Mutating a minibinder against an ESAT-6-like protein

The target, an ESAT-6-like protein from Chloroflexota or possibly one domain of it: MADEIRADYDQLEQVASRFANQAQEVQQMLQQVRSSMSRLRNDWIGRGSDAFFDEMEGEVLPATQRLQQALEEASRVTKDIVQIMQQAEEEASSPFRSSST

The starting binder, 76 residues long: SEEEYKKAFKYIEEALSELEFIKKLLDKQPKTLEDDTEPKNKKKAEELAEYFEKIAKKTRKRTKKLAKIFKEVEDS

Predicted structure:
Amino acid sequence: MADEIRADYDQLEQVASRFANQAQEVQQMLQQVRSSMSRLRNDWIGRGSDAFFDEMEGEVLPATQRLQQALEEASRVTKDIVQIMQQAEEEASSPFRSSST
Amino acid sequence: SEEEYKKAFKYIEEALSELEFIKKLLDKQPKTLEDDTEPKNKKKAEELAEYFEKIAKKTRKRTKKLAKIFKEVEDS
């Protein structure tokens, strides 16, 4: 009853934390990729590498940044859901905080 | 609430869509690079694609958990 609802909130909080950790990992990889590309671009003068770097900078890296932002937003919204459900649970469990609704 | 639950799934679906888009772009790069450039750029693109696939798999698993938990709360 209350224990099952509490366990579900704990699982949601863990999932939100894993989304945030995944977003941080993506951000770190994005920084590493940008550094690697800057170094490779300085070493290369050529036709095929220009097309690759243009695709990476113009499409892939912006999409990766959107991925990172979406994961952070998913984490934030999931945490908001937990807070709303925990507040409702606290109101049901606390006689002085609940207005008997 | 239902609207906040829909927001969370919307952002997760956007993340998965971006992951599939990125993989599609990166899968093309090894062929483009194969003839004109160093093998390390092709390998880097393959490594990036594998990394994003791993994240997509984890994201899908967590989406299932969220849907199950939220549905149980709504049904109670």

The site runs along the target's helices, where hydrophobic residues such as Phe19, Met29, Val60 and Leu67 lie among charged ones such as Arg18, Glu59 and Arg66. The binder lays two helices against this surface, and the loop between them meets the target's Trp44. All structures and binding effects here are computed estimates that await experimental testing. Each mutant is compared with the baseline, the best design so far, and mutations always refer to binder residues.

I need a binder at least as good as the baseline. Does A8V+L19I clear that bar?

Result: No, it is predicted to fall far short. In the binder's first helix, Ala8 rests on target Val77 and Leu19 on target Leu67, but the mutant cannot be placed with confidence. Both new side chains branch close to the backbone, which may suit a tightly packed helix poorly. Neither can be blamed individually.

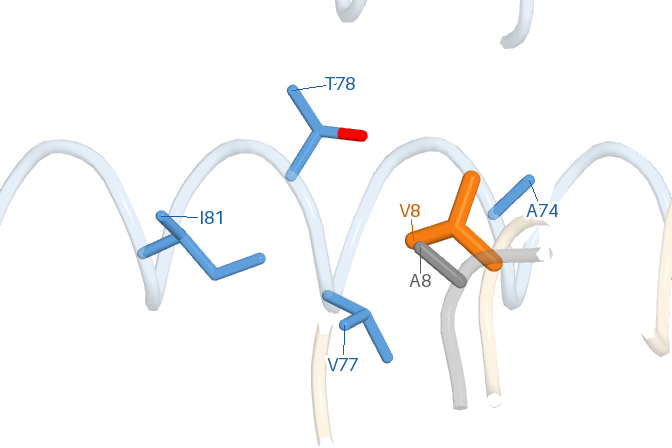
A8V beside target Ala74, Val77, Thr78 and Ile81, with the old side chain gray, the new one orange and target residues blue. Here and below, any dashes link polar atoms that lie close in one sampled model; the text goes by what most predictions agree on, which may be fewer bonds.

What is the verdict on E18A?

Result: Strongly detrimental in the prediction. The binder's Glu18, in the first helix, forms a salt bridge with target Arg66 and packs against it and Leu67. Alanine has neither the charge nor the reach, which may be why no reliable binding arrangement emerges.

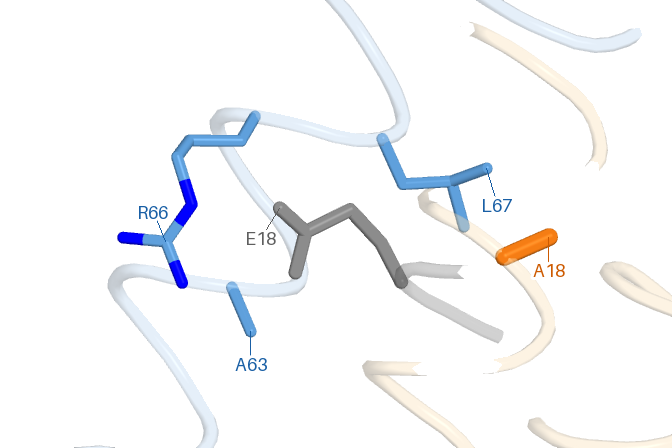
E18A laid onto the baseline's pose, near target Ala63, Arg66 and Leu67.

Would A15R help or hurt the interaction with the target?

Result: It is expected to hurt badly. The binder's Ala15 sits against target Leu71, and with arginine there the model finds no dependable fit. A long, charged side chain probably cannot occupy a hydrophobic spot that accommodates a methyl group.

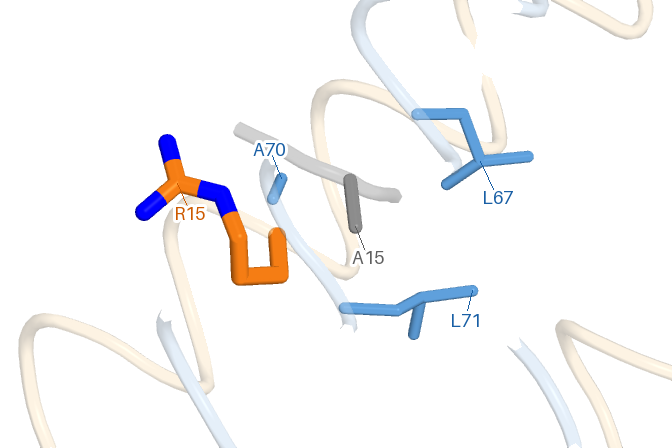
A15R with target Leu67, Ala70 and Leu71.

Does D36G undermine what the baseline already does well?

Result: Yes, the predicted loss is large. Asp36, in the binder's loop, only grazes target Arg47, so direct contact hardly explains why the mutant's placement becomes uncertain. Glycine might loosen the loop, or the negative charge might matter at a distance.

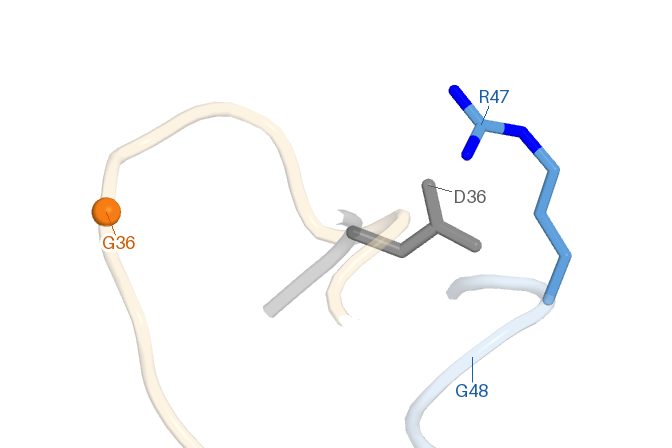
D36G superimposed on the baseline's pose, near target Arg47 and Gly48.

Is E4W+R62Y at least as good as the baseline?

Result: No, it is predicted to fall short. The binder's Glu4 touches target Ile81, while its Arg62, in the second helix, lies against target Phe19 and the like-charged Arg18. Tyrosine would remove that repulsion, yet the mutant has no trustworthy placement. Either bulky aromatic could be responsible.

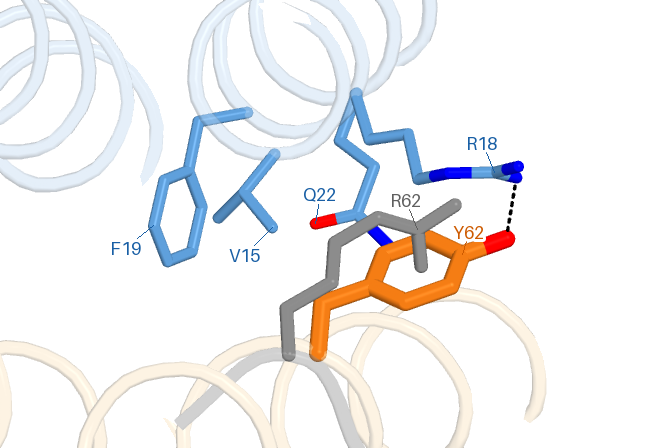
R62Y with target Val15, Arg18, Phe19 and Gln22.

And the verdict on K58R?

Result: Neutral, by the computed estimate. Lys58, in the binder's second helix, merely brushes target Gln22, whereas arginine forms a salt bridge with target Glu25. An exposed charge pair may gain little over contact with water. The starting design remains the baseline.

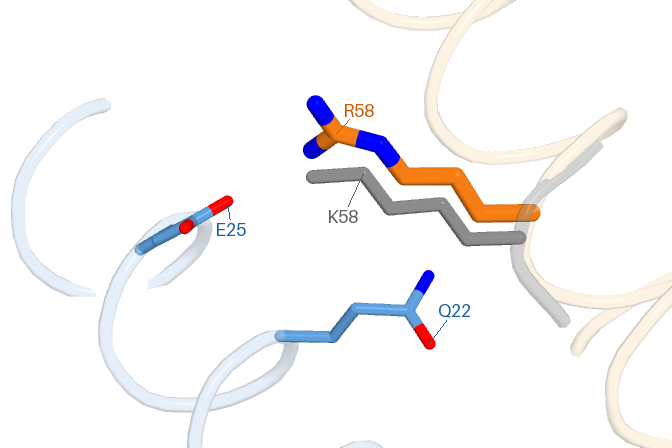
K58R with target Gln22 and Glu25.

Would L25Q help or hurt?

Result: It is predicted to help greatly. Glutamine at this position in the binder's first helix packs against target Glu59 and Val60, just as leucine does, and the binder's Thr32 gains contact with target Ala51. A polar tip plausibly suits the charged Glu59 better while the stem still covers Val60, though the contacts alone do not explain so large a gain. L25Q is carried into the baseline.

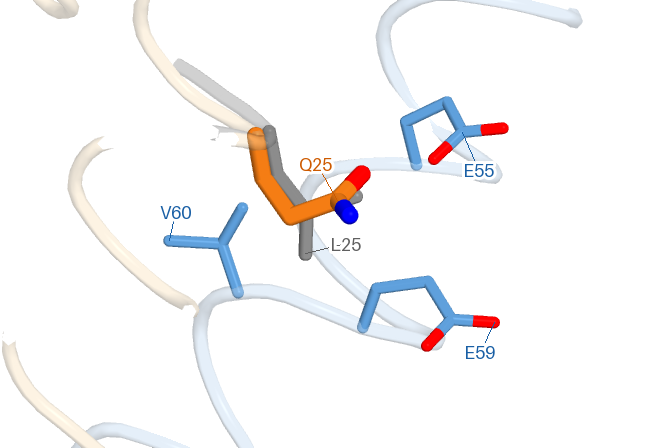
L25Q with target Glu55, Glu59 and Val60.

Does Y11F+Q25L undermine what this baseline does well?

Result: Yes, severely, according to the prediction. Phenylalanine keeps the contacts of the binder's Tyr11 with target Glu73, Ala74 and Val77. The restored Leu25 touches target Glu55 as well as Glu59 and Val60, putting a greasy group among acids. Some contacts appear elsewhere, but the binder's Phe21, Thr32 and Thr37 lose theirs with target Glu59, Ala51 and Trp44, respectively. Reversing the helpful L25Q is the likelier cause, although this pair cannot separate the effects.

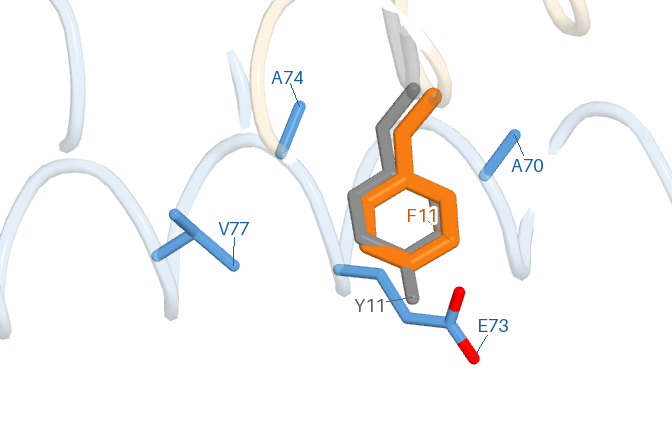
Y11F with target Ala70, Glu73, Ala74 and Val77.

Does E18A, now made alongside Gln25, reach the baseline's standard?

Result: No, it is predicted to fall well below it. Here the binder's Glu18 packs on target Ala63, Arg66 and Leu67 and keeps its salt bridge to Arg66. Alanine again leaves the complex without a convincing arrangement. The same loss in both backgrounds suggests that this glutamate anchors the binder, through charge, packing or both.

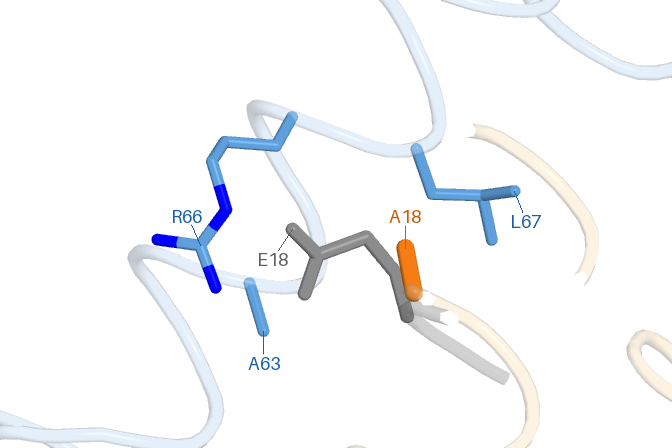
E18A with target Ala63, Arg66 and Leu67.

What is the verdict on L66D?

Result: Neutral in the model. Leu66, in the binder's second helix, packs against target Val15, Arg18 and Phe19. Aspartate keeps those neighbors and adds a salt bridge to Arg18. However, the binder's Arg62 loses its bridge to target Glu25, and its Val73 leaves target Gln11. Gains and losses seem to cancel, and leucine stays.

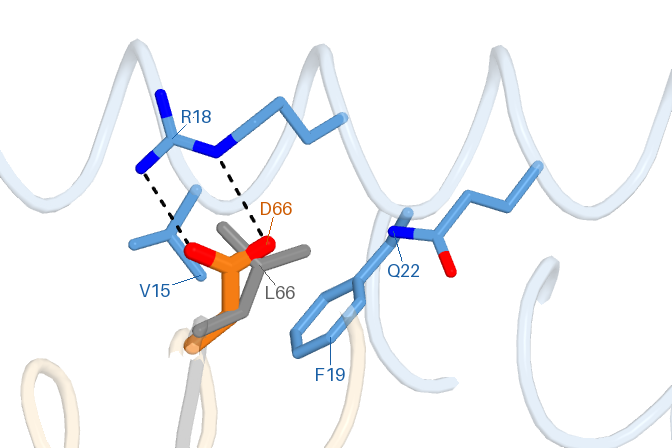
L66D with target Val15, Arg18, Phe19 and Gln22.

Would I22M help or hurt the interaction?

Result: It is computed to hurt substantially. Ile22, in the binder's first helix, packs on target Ala63 and Thr64, while methionine retains only Thr64. The binder's Leu48 also loses contact with target Met37, and its Tyr51 loses a hydrogen bond to target Gln32. Both side chains are hydrophobic, so isoleucine's compact, branched shape seems to be what matters.

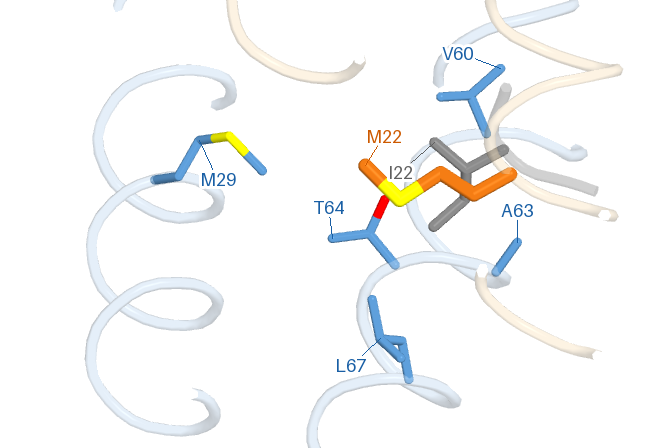
I22M with target Met29, Val60, Ala63, Thr64 and Leu67.

Does N41H+F52M undermine the baseline's strengths?

Result: No, it is predicted to build on them. Both positions lie in the binder's second helix. Asn41 touches target Trp44, and histidine adds packing on target Leu40 and a hydrogen bond to the backbone of target Asp43. Methionine at 52 keeps phenylalanine's contacts with target Met29, Val33 and Val60 but gives up Met56, Leu61 and Thr64.

Elsewhere, the binder's Ile55 and Phe70 pick up target Glu25 and Val15, while its Leu48 and Val73 lose target Met37 and Gln11. The new hydrogen bond may help, as may a flexible side chain that lets the helix settle, but neither mutation is tested alone. Both join Gln25 in the baseline.

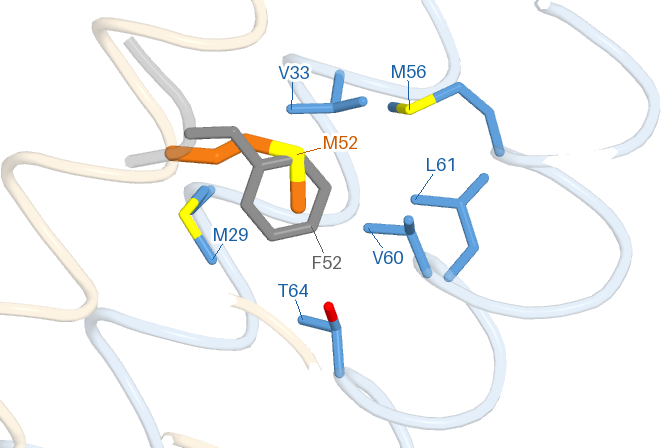
F52M with target Met29, Val33, Met56, Val60, Leu61 and Thr64.

Does E4K+L66D clear the bar this baseline sets?

Result: Yes, it roughly matches it in the prediction. The binder's Glu4 touches target Ile81 and lies near the like-charged Asp80. Lysine turns that repulsion into a salt bridge and also reaches target Val77 and Ile84. Binder Asp66 again pairs with target Arg18, and binder Lys28 pairs with target Glu55. Against this, the binder's Arg62 loses its bridge to target Glu25 and its Phe70 leaves target Val15. The new charge pairs bring no apparent net benefit, so neither mutation is kept.

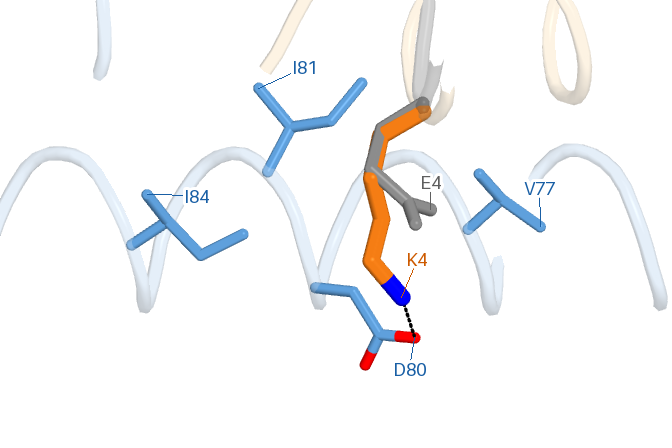
E4K with target Val77, Asp80, Ile81 and Ile84.

What is the verdict on T32I?

Result: Predicted to be neutral. Thr32, near the end of the binder's first helix, touches target Ala51 and hydrogen-bonds to target Glu55. Isoleucine gives up the bond but packs on target Ala51, Phe52 and Glu55. The trade appears even, and threonine stays.

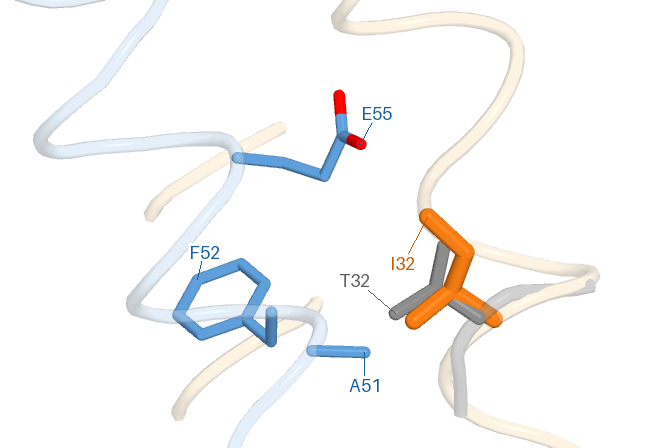
T32I with target Ala51, Phe52 and Glu55.

Would L26N+K42S help or hurt?

Result: The model has it hurting considerably. In the baseline, the binder's Leu26 packs on target Val60 and its Lys42 has no lasting partner. The mutant sits differently, with Asn26 faintly touching target Ile81, Ile84 and Met85, and Ser42 against target Asp8. The binder's Leu33 and Thr37 leave target Trp44, and its Lys44 leaves target Leu40. Losing the hydrophobic Leu26 is a plausible trigger, but K42S may contribute.

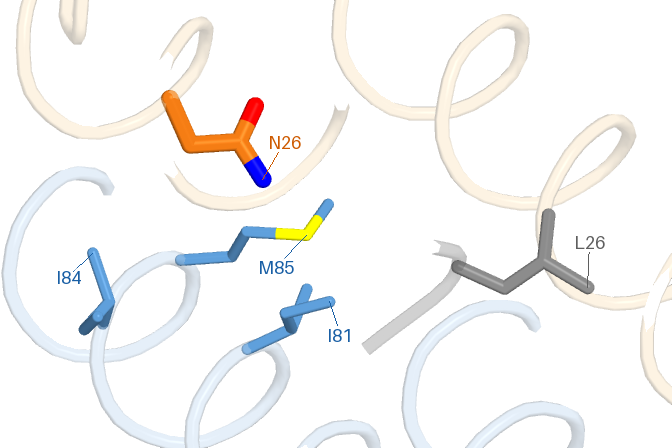
L26N near target Ile81, Ile84 and Met85, with the old binder laid onto the new pose.

Does Y11F on its own undermine the baseline?

Result: No, it is expected to keep pace. Either ring at binder position 11 packs on target Glu73, Ala74 and Val77, so the hydroxyl seems dispensable. This points toward Q25L as the source of the loss in Y11F+Q25L, although the baseline has since changed. Tyrosine stays.

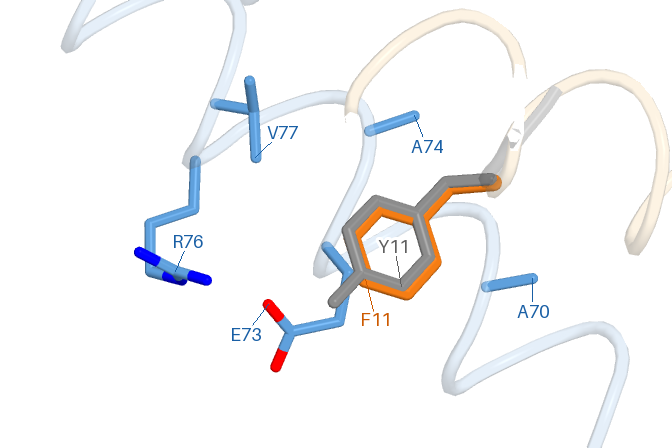
Y11F with target Ala70, Glu73, Ala74, Arg76 and Val77.

Is A45F at least as good as the baseline?

Result: No, it is predicted to be far worse. Ala45, in the binder's second helix, nestles against target Trp44 and Phe52. Phenylalanine touches target Leu40, Ser49, Phe52 and Phe53 but no longer Trp44. The binder's Leu33 also loses Trp44, its His41 loses the hydrogen bond to target Asp43, and its Glu18 leaves target Ala63. The large ring probably pries apart a snug junction.

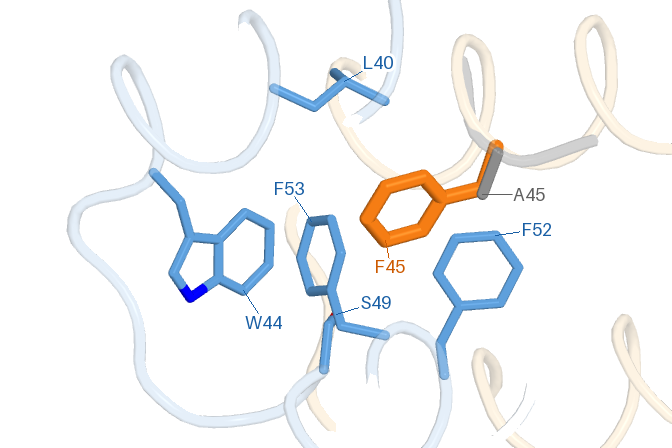
A45F with target Leu40, Trp44, Ser49, Phe52 and Phe53.

The best design overall is L25Q+N41H+F52M, predicted to be far better than the start and modelled with a confident interface. Its sequence is: SEEEYKKAFKYIEEALSELEFIKKQLDKQPKTLEDDTEPKHKKKAEELAEYMEKIAKKTRKRTKKLAKIFKEVEDS

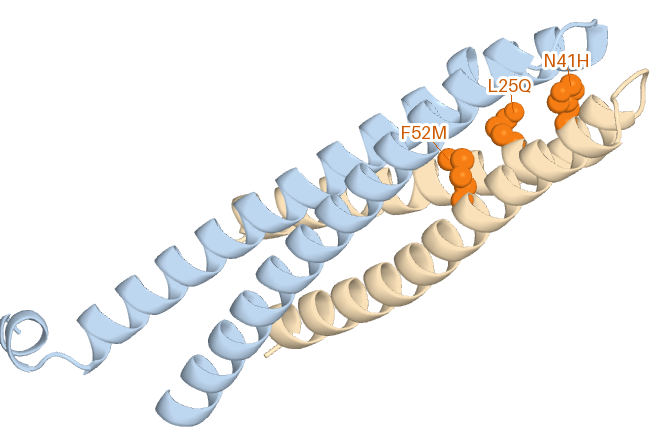
The whole final complex, with the target pale blue, the binder pale orange and side chains that differ from the start as orange spheres.

What does this target want from a binder? The predictions favor a close fit along the binder's first helix: a small Ala15 against target Leu71, an acidic Glu18 reaching target Arg66, a branched Ile22 on target Ala63 and Thr64, and a polar Gln25 beside target Glu59. Around target Trp44 they favor a small Ala45 and keeping the binder's loop residue Asp36. They also favor binder His41, bonded to the target backbone, together with Met52 on the hydrophobic patch around target Met29, though only as a pair. The binder's Ala8, Leu19 and Leu26 are best left alone, on the weaker evidence of double mutants.

The models allow more freedom elsewhere in the binder: tyrosine or phenylalanine at 11, threonine or isoleucine at 32, lysine or arginine at 58, and leucine or aspartate at 66. They argue against bulk where alanine fits snugly, trimming Glu18, methionine at 22 and leucine at 25, and they show no clear reward for simply adding salt bridges.